# Substitutions in a minibinder against a Nocardia plasmid activator

The target is the plasmid replication, integration and excision activator from Nocardia.

Target sequence: MALKDVWFRPEFGEAFPMGLLLMGAVEPMTEFSRDRNAPKRQKVDLDDDGNGTGKRLWKGTVMDPSGMGAKNASFDVTFVADVAPVPSADALSPNVYPVVLEGLQIKPRVVGNGEFKSIGWYIRATGIVGDTSGAKQAPADVPSSRPARDGKAAA

Starting binder sequence: SDEYASIFRFILNFPNATPEQLRIAIRVLQEYIKDETLAPIYRIAFKKFIKIIREELKRKEARQ

Predicted complex (target, then binder):
């Protein structure tokens, strides 16, 4: 096993002591299609072996205020959730919302080319603290009985 | 910087690492942690990396 394959679960307040700012709205992550007229399908959290939660994948762009002026102060978060997470706090300015991420996970990745390689992160979360939008939406039409997949996710 | 570039690739995929390469990785990570400008997410992760690398180092040294 290599570190590039390991998801770490830090506490949000320790990883981002100045919080994070959500820039704009959380958007669905769609599958690539060569046919521009094909319906766009949202990616789900499943690999080819059926491992994963099966929940939809969403993308939000965030900024860490402590890194202002740095190259990587702004980055993407992948949300694993049935509905698009929505910030609950008042905006600091149009389309800029302070957020606290639920279910934070990070996985290291190598970024850059050639001599300027460094460590970056894949960043996942399951939601935004204080978000009640999922509680008000109608349940997904997908039946709640998906036990076989959950059992394989443990493997 | 050449040492750093080699170590980052190595840190992320160390099953084939020699004990000496693991020791270098620990030293490099410890130096990064001393940098007060290091973002907290890096500091937390690098401390965990050092722990994991030390465990791997112990396993490889026990084989010698």
């Amino acid at each position: 096993m290599a570190l590039k394959d390991v998801w770490f679960r830090p506490e949000f307040g320790e990883a981002f002591p100045m919080g994070l700012l959500l820039m704009g709205a959380v958007e669905p992550m769609t599958e690539f299609s060569r046919d521009r007229n094909a319906p766009k399908r949202q990616k789900v959290d499943l690999d080819d072996d059926g491992n994963g939660t099966g929940k939809r994948l969403w993308k939000g762009t965030v900024m860490d205020p402590s890194g202002m002026g740095a190259k990587n102060a702004s980055f993407d978060v992948t949300f694993v959730a049935d509905v698009a997470p929505v910030p609950s706090a008042d905006a600091l300015s149009p389309n800029v919302y302070p957020v606290v991420l639920e279910g934070l996970q990070i996985k290291p990745r190598v970024v850059g080319n050639g001599e300027f390689k460094s460590i970056g992160w894949y960043i996942r979360a399951t939601g935004i603290v204080g978000d009640t939008s999922g509680a008000k939406q109608a349940p997904a039409d997908v039946p709640s009985s998906r036990p076989a997949r959950d059992g394989k996710a443990a493997a | 910087s050449d040492e750093y570039a080699s170590i980052f690739r190595f840190i992320l995929n160390f099953p084939n690492a020699t004990p000496e390469q693991l020791r270098i990785a620990i030293r490099v990570l410890q130096e990064y942690i001393k940098d007060e400008t290091l973002a907290p997410i890096y500091r937390i992760a690098f401390k965990k990396f050092i722990k994991i690398i030390r465990e791997e180092l112990k396993r490889k040294e026990a084989r010698q």

All structures and outcomes here are computed predictions, untested by experiment.

## Design 1: A5V

A5V enlarges an alanine in the binder's first helix that has no stable contact with the target. The variant is predicted to bind on par with the starting design, which is retained. Valine finds no lasting partner either, which probably explains the tie.

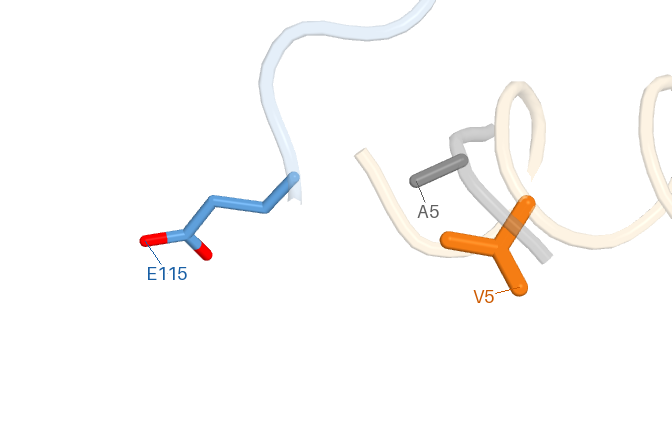
A5V is shown with target E115, with the old side chain in gray, the new one in orange and the target in blue. The close-ups each come from a single predicted structure, whose polar contacts are dashed; the text follows the consensus of the predictions, so the two can differ.

## Design 2: L12R and P40T

Binder L12, in the first helix, rests against target V110, and P40, in the third, against target P17. With L12R and P40T, the predicted advantage lies heavily with the starting design. The variant cannot be placed reliably on the target. Both substitutions put polar groups at nonpolar contacts, and either could be responsible.

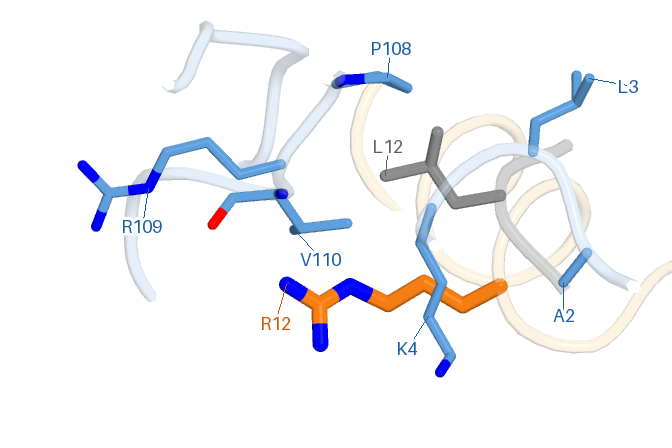
L12R is overlaid on the earlier pose, with target A2, L3, K4, P108, R109 and V110.

## Design 3: F14R

F14R replaces a first-helix aromatic ring that lies against target L3. Predicted binding is lower, and the substitution is dropped. No dependable pose emerges; at this stage, the binder may rely on that hydrophobic contact.

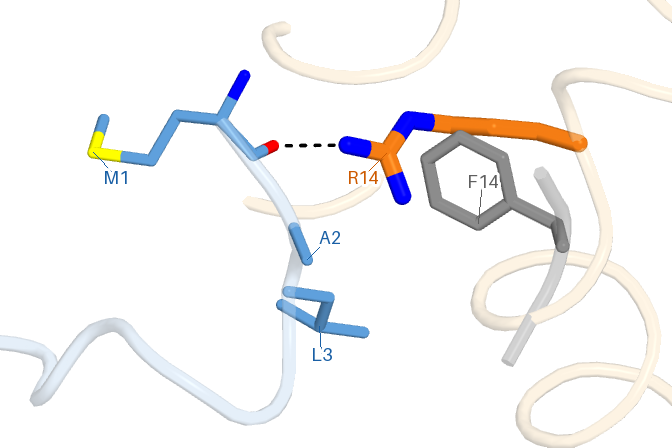
F14R is shown with target M1, A2 and L3.

## Design 4: F14I and A45R

F14I alters the same contact with target L3, while A45R replaces a third-helix alanine facing target W121. The variant is computed to bind far worse than the starting design and is discarded. Its placement is uncertain. Arginine may be too large for the space beside the tryptophan, although its effect cannot be separated from that of F14I.

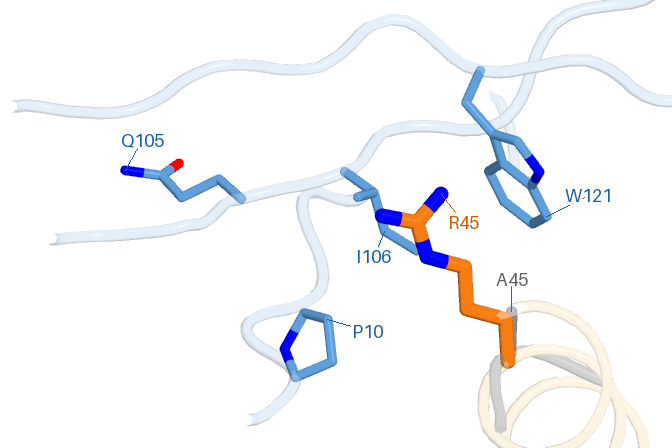
A45R is overlaid on the earlier pose, with target P10, Q105, I106 and W121.

## Design 5: L12D, I41L and K47R

L12D changes the leucine touching target V110, and K47R a third-helix lysine without a steady partner. I41L reshapes a third-helix residue that sits among target A15, F16, I106 and W121 and shares a backbone hydrogen bond with A15. Binding is predicted to be tighter, making this the best design so far.

Binder L41 keeps target F16, I106 and W121 but loses A15, D12 only grazes target K4, and R47 remains free. Elsewhere, binder Y4, I11 and I44 gain contacts with target I119, L3 and P10, respectively, while I52 leaves target F8. Leucine may suit the hydrophobic patch better, but no substitution can be credited alone.

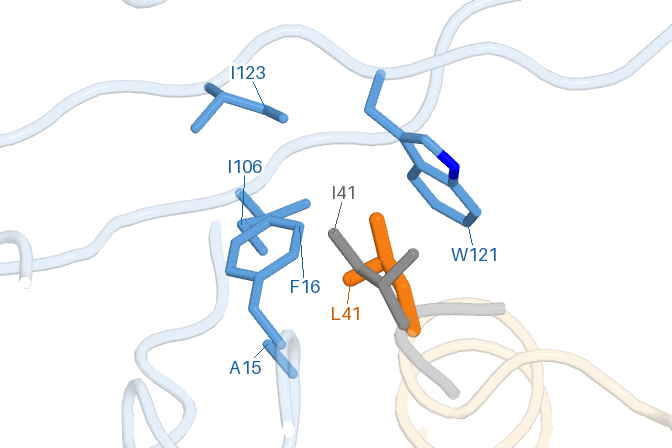
I41L is shown with target A15, F16, I106, W121 and I123.

## Design 6: A5V

A5V is applied to the new background, where binder A5 still lacks a stable contact. Against the best design so far, the prediction is a tie, and alanine stays. Valine again fails to engage the target. Contact with target F8 passes from binder A45 to I52, and binder Y4 leaves target I119, with little apparent net effect.

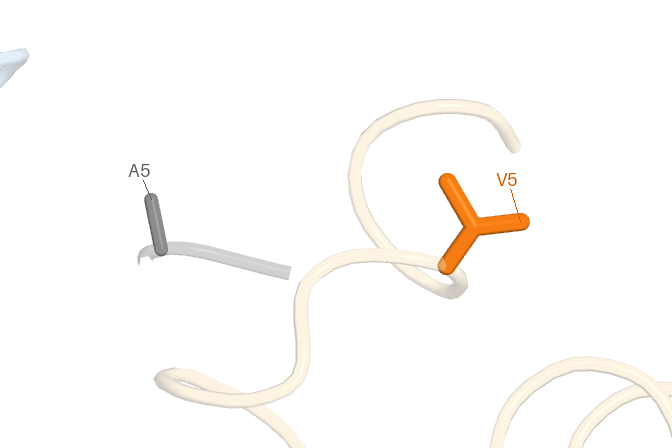
A5V is shown with the old binder overlaid on the new pose and no target residue near enough to draw.

## Design 7: F8Y and I11V

In the first helix, F8Y adds a hydroxyl to a ring touching target V110, K117, S118 and I119, and I11V shortens a side chain touching target L3, K4 and V110. Predicted binding is much higher, and both are carried forward.

The binder shifts. Its Y8 lies against target L3, P108, R109, V110 and I119 and hydrogen-bonds to the P108 backbone, while its V11 keeps only target L3. Binder S1 gains a hydrogen bond to target S118, binder D2 and A5 engage target K117, and binder I52 draws away from target L3 and V6. The hydroxyl plausibly anchors the new pose, though the smaller valine may also help it settle.

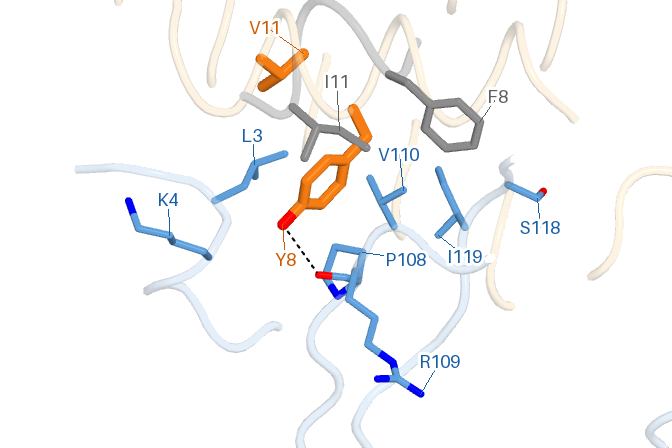
F8Y and I11V are shown with target L3, K4, P108, R109, V110, S118 and I119.

## Design 8: R9M and L41F

R9M removes a first-helix arginine that touches target V110 near the similarly charged K117. L41F enlarges the leucine nestled among target A15, F16, I106 and W121. Modelled binding is far worse than for the best design so far, and neither is kept. No reliable pose is found. Phenylalanine may overcrowd its site, outweighing any relief of charge repulsion, but losing the arginine could also matter.

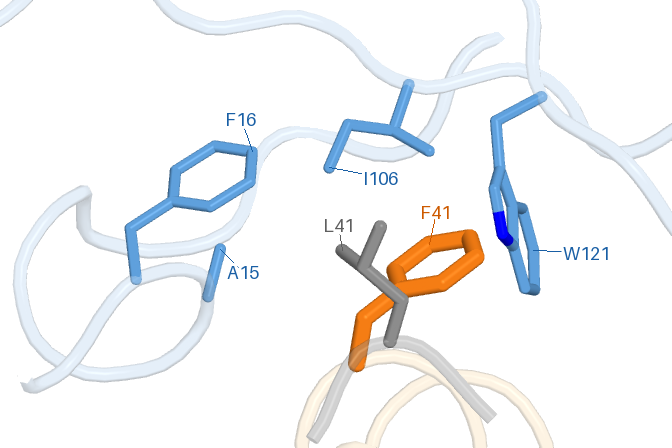
L41F is overlaid on the earlier pose, with target A15, F16, I106 and W121.

## Design 9: I52M

I52M replaces a third-helix isoleucine that only brushes target L3 and F8. The variant is expected to bind more loosely, so isoleucine stays. Methionine makes fuller contact with target L3, but binder D12 loses its hydrogen bond to the target K4 backbone. The local gain may not repay that loss.

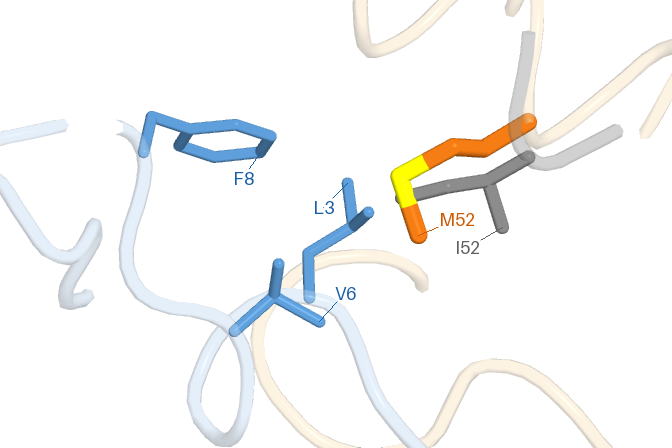
I52M is shown with target L3, V6 and F8.

## Design 10: D2S, I44L and K48P

D2S alters a first-helix residue hydrogen-bonded to the target K117 backbone. In the third helix, I44L changes a contact with target P10, E14 and A15, and K48P a contact with target F8. The best design so far holds a large predicted advantage and is retained.

Binder L44 and P48 keep those partners, but S2 disengages and the pose shifts. Binder S1, Y4 and A5 lose contacts, while I7, Y8 and V11 gain others. Proline, which lacks a backbone amide hydrogen, may distort the helix, and the lost bonds to target K117 may add to the cost.

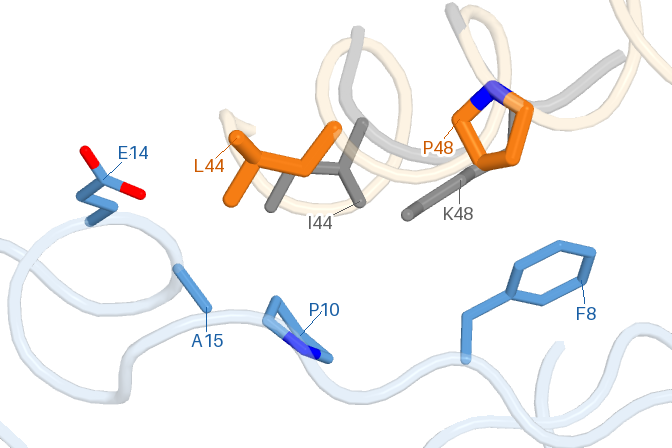
I44L and K48P are shown with target F8, P10, E14 and A15.

## Design 11: K48E

K48E reverses the charge of the binder residue lying against target F8. Predicted binding is higher, and the substitution is adopted. Glutamate touches the same ring, so the contacts do not explain the gain.

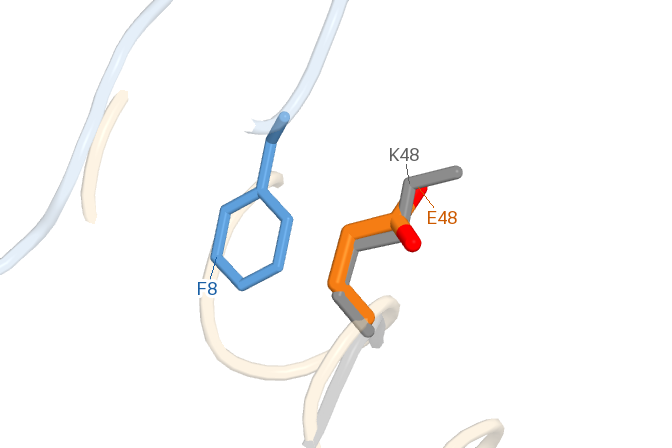
K48E is shown with target F8.

## Design 12: A5V and F14R

A5V and F14R return together, with binder A5 now touching target K117 and S118 and binder F14 lacking a steady partner. The pair is predicted to bind better than the best design so far and is carried forward.

Valine additionally reaches target V110, and arginine hydrogen-bonds to the target M1 backbone. Binder I44 gains target I106, although binder S1 and D2 lose their hydrogen bonds. Neither substitution helped alone in earlier backgrounds. The intervening changes have probably brought position 5 within reach and freed position 14, but their separate contributions are unknown.

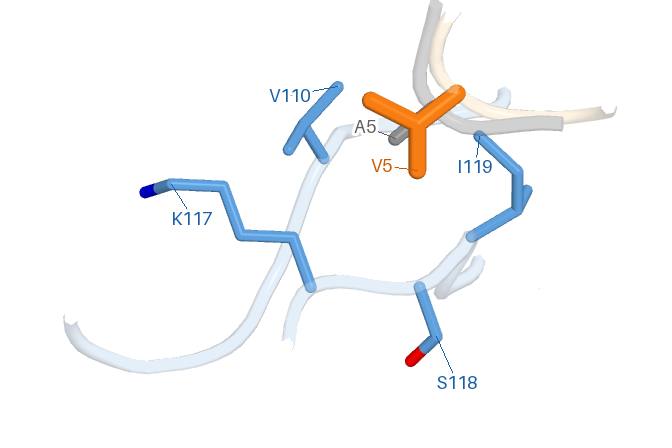
A5V is shown with target V110, K117, S118 and I119.

## Design 13: F49Y

F49Y adds a hydroxyl to a third-helix ring that contacts target L3, F8 and P108. Predicted binding is on par with the best design so far, and phenylalanine stays. Tyrosine keeps the same neighbours, while binder Y8 loses target R109. The hydroxyl gains no hydrogen bond to the target, suggesting that the ring does the work.

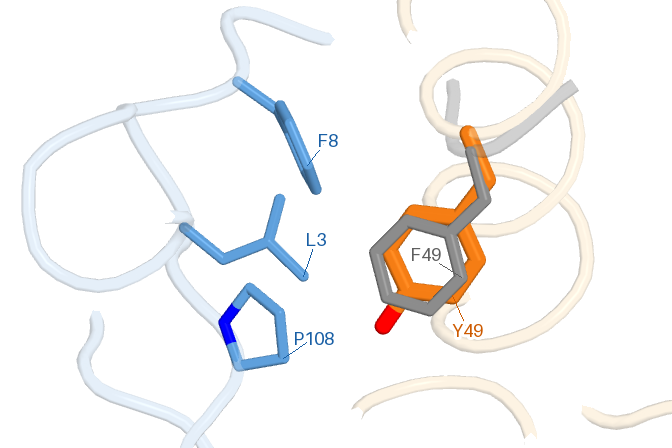
F49Y is shown with target L3, F8 and P108.

## Design 14: P40W

P40W replaces the compact proline resting on target A15 and P17. The computed advantage goes to the best design so far by a wide margin, so proline remains. Tryptophan keeps target P17, but both it and binder L41 lose target A15. Its bulk, or the loss of proline's rigidity, may unseat this end of the third helix.

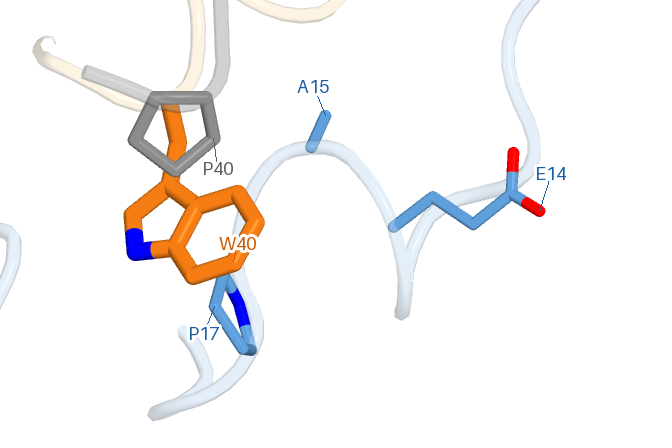
P40W is shown with target E14, A15 and P17.

## Design 15: L41R and A45E

L41R replaces the leucine among target A15, F16, I106 and W121, and A45E the alanine against target F8 and W121. Predicted binding is much lower, and both are rejected. The binder has no well-defined placement. Burying charges on this hydrophobic surface is probably costly, though either substitution could dominate.

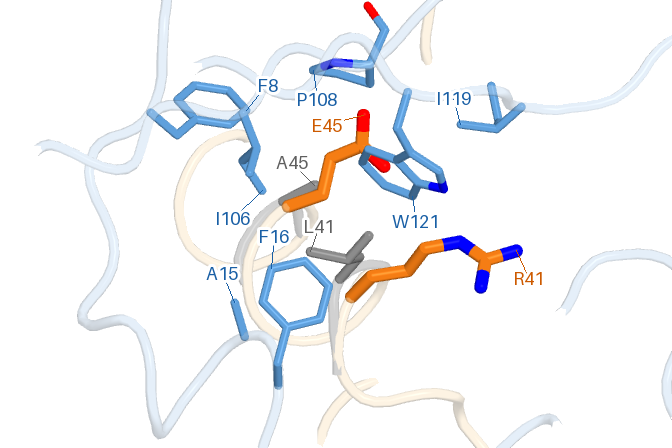
L41R and A45E are overlaid on the earlier pose, with target F8, A15, F16, I106, P108, I119 and W121.

## Design 16: Y4M, D12W and A45V

Y4M changes a first-helix residue that skims target I119, and D12W one that touches target L3 and hydrogen-bonds to its backbone. A45V enlarges the alanine facing target F8 and W121. Modelled binding is far worse, and the variant is discarded. Its contacts cannot be assigned with confidence. Crowding at position 45 and loss of the aspartate's hydrogen bond are both plausible causes.

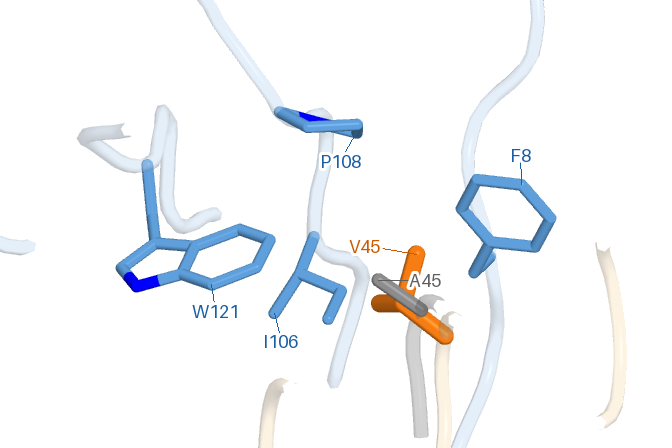
A45V is shown with target F8, I106, P108 and W121.

## The final design and what the target favors

Design 12 is the best overall and is predicted to bind far better than the start. It carries A5V, F8Y, I11V, L12D, F14R, I41L, K47R and K48E.

Final binder sequence: SDEYVSIYRFVDNRPNATPEQLRIAIRVLQEYIKDETLAPLYRIAFREFIKIIREELKRKEARQ

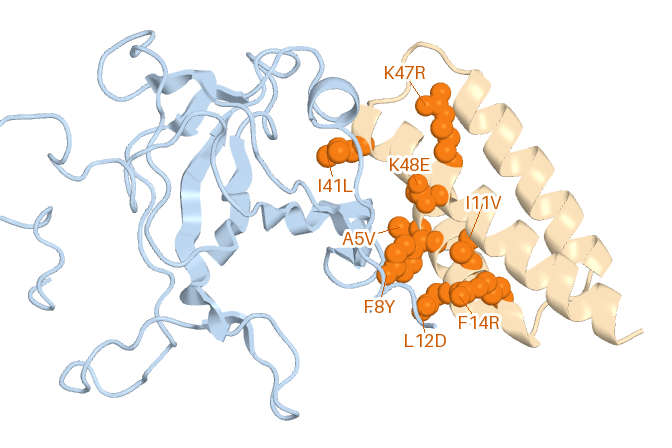
The final complex shows the target in pale blue, the binder in pale orange and the side chains that differ from the start as orange spheres.

The predictions favor a third helix that fits closely against the target's hydrophobic surface around F8, F16, I106 and W121. On the binder, this means proline at 40, aliphatic residues at 41, 44 and 52, a small alanine at 45 and an aromatic ring at 49. Binder Y42 adds a hydrogen bond to the target I119 backbone, binder R47 forms a salt bridge with target E14, and glutamate is preferred to lysine at 48.

In the first helix, they favor valines at 5 and 11, against target V110 and L3, together with residues that hydrogen-bond to the target's backbone: binder Y8, D12 and R14, reaching target P108, L3 and M1, respectively. These preferences emerge in combination and may depend on the pose.

The predictions disfavor tryptophan at binder position 40 and methionine at 52. Less certainly, because other substitutions accompany them, they also argue against aromatic or charged residues at 41, larger side chains at 45 and proline at 48.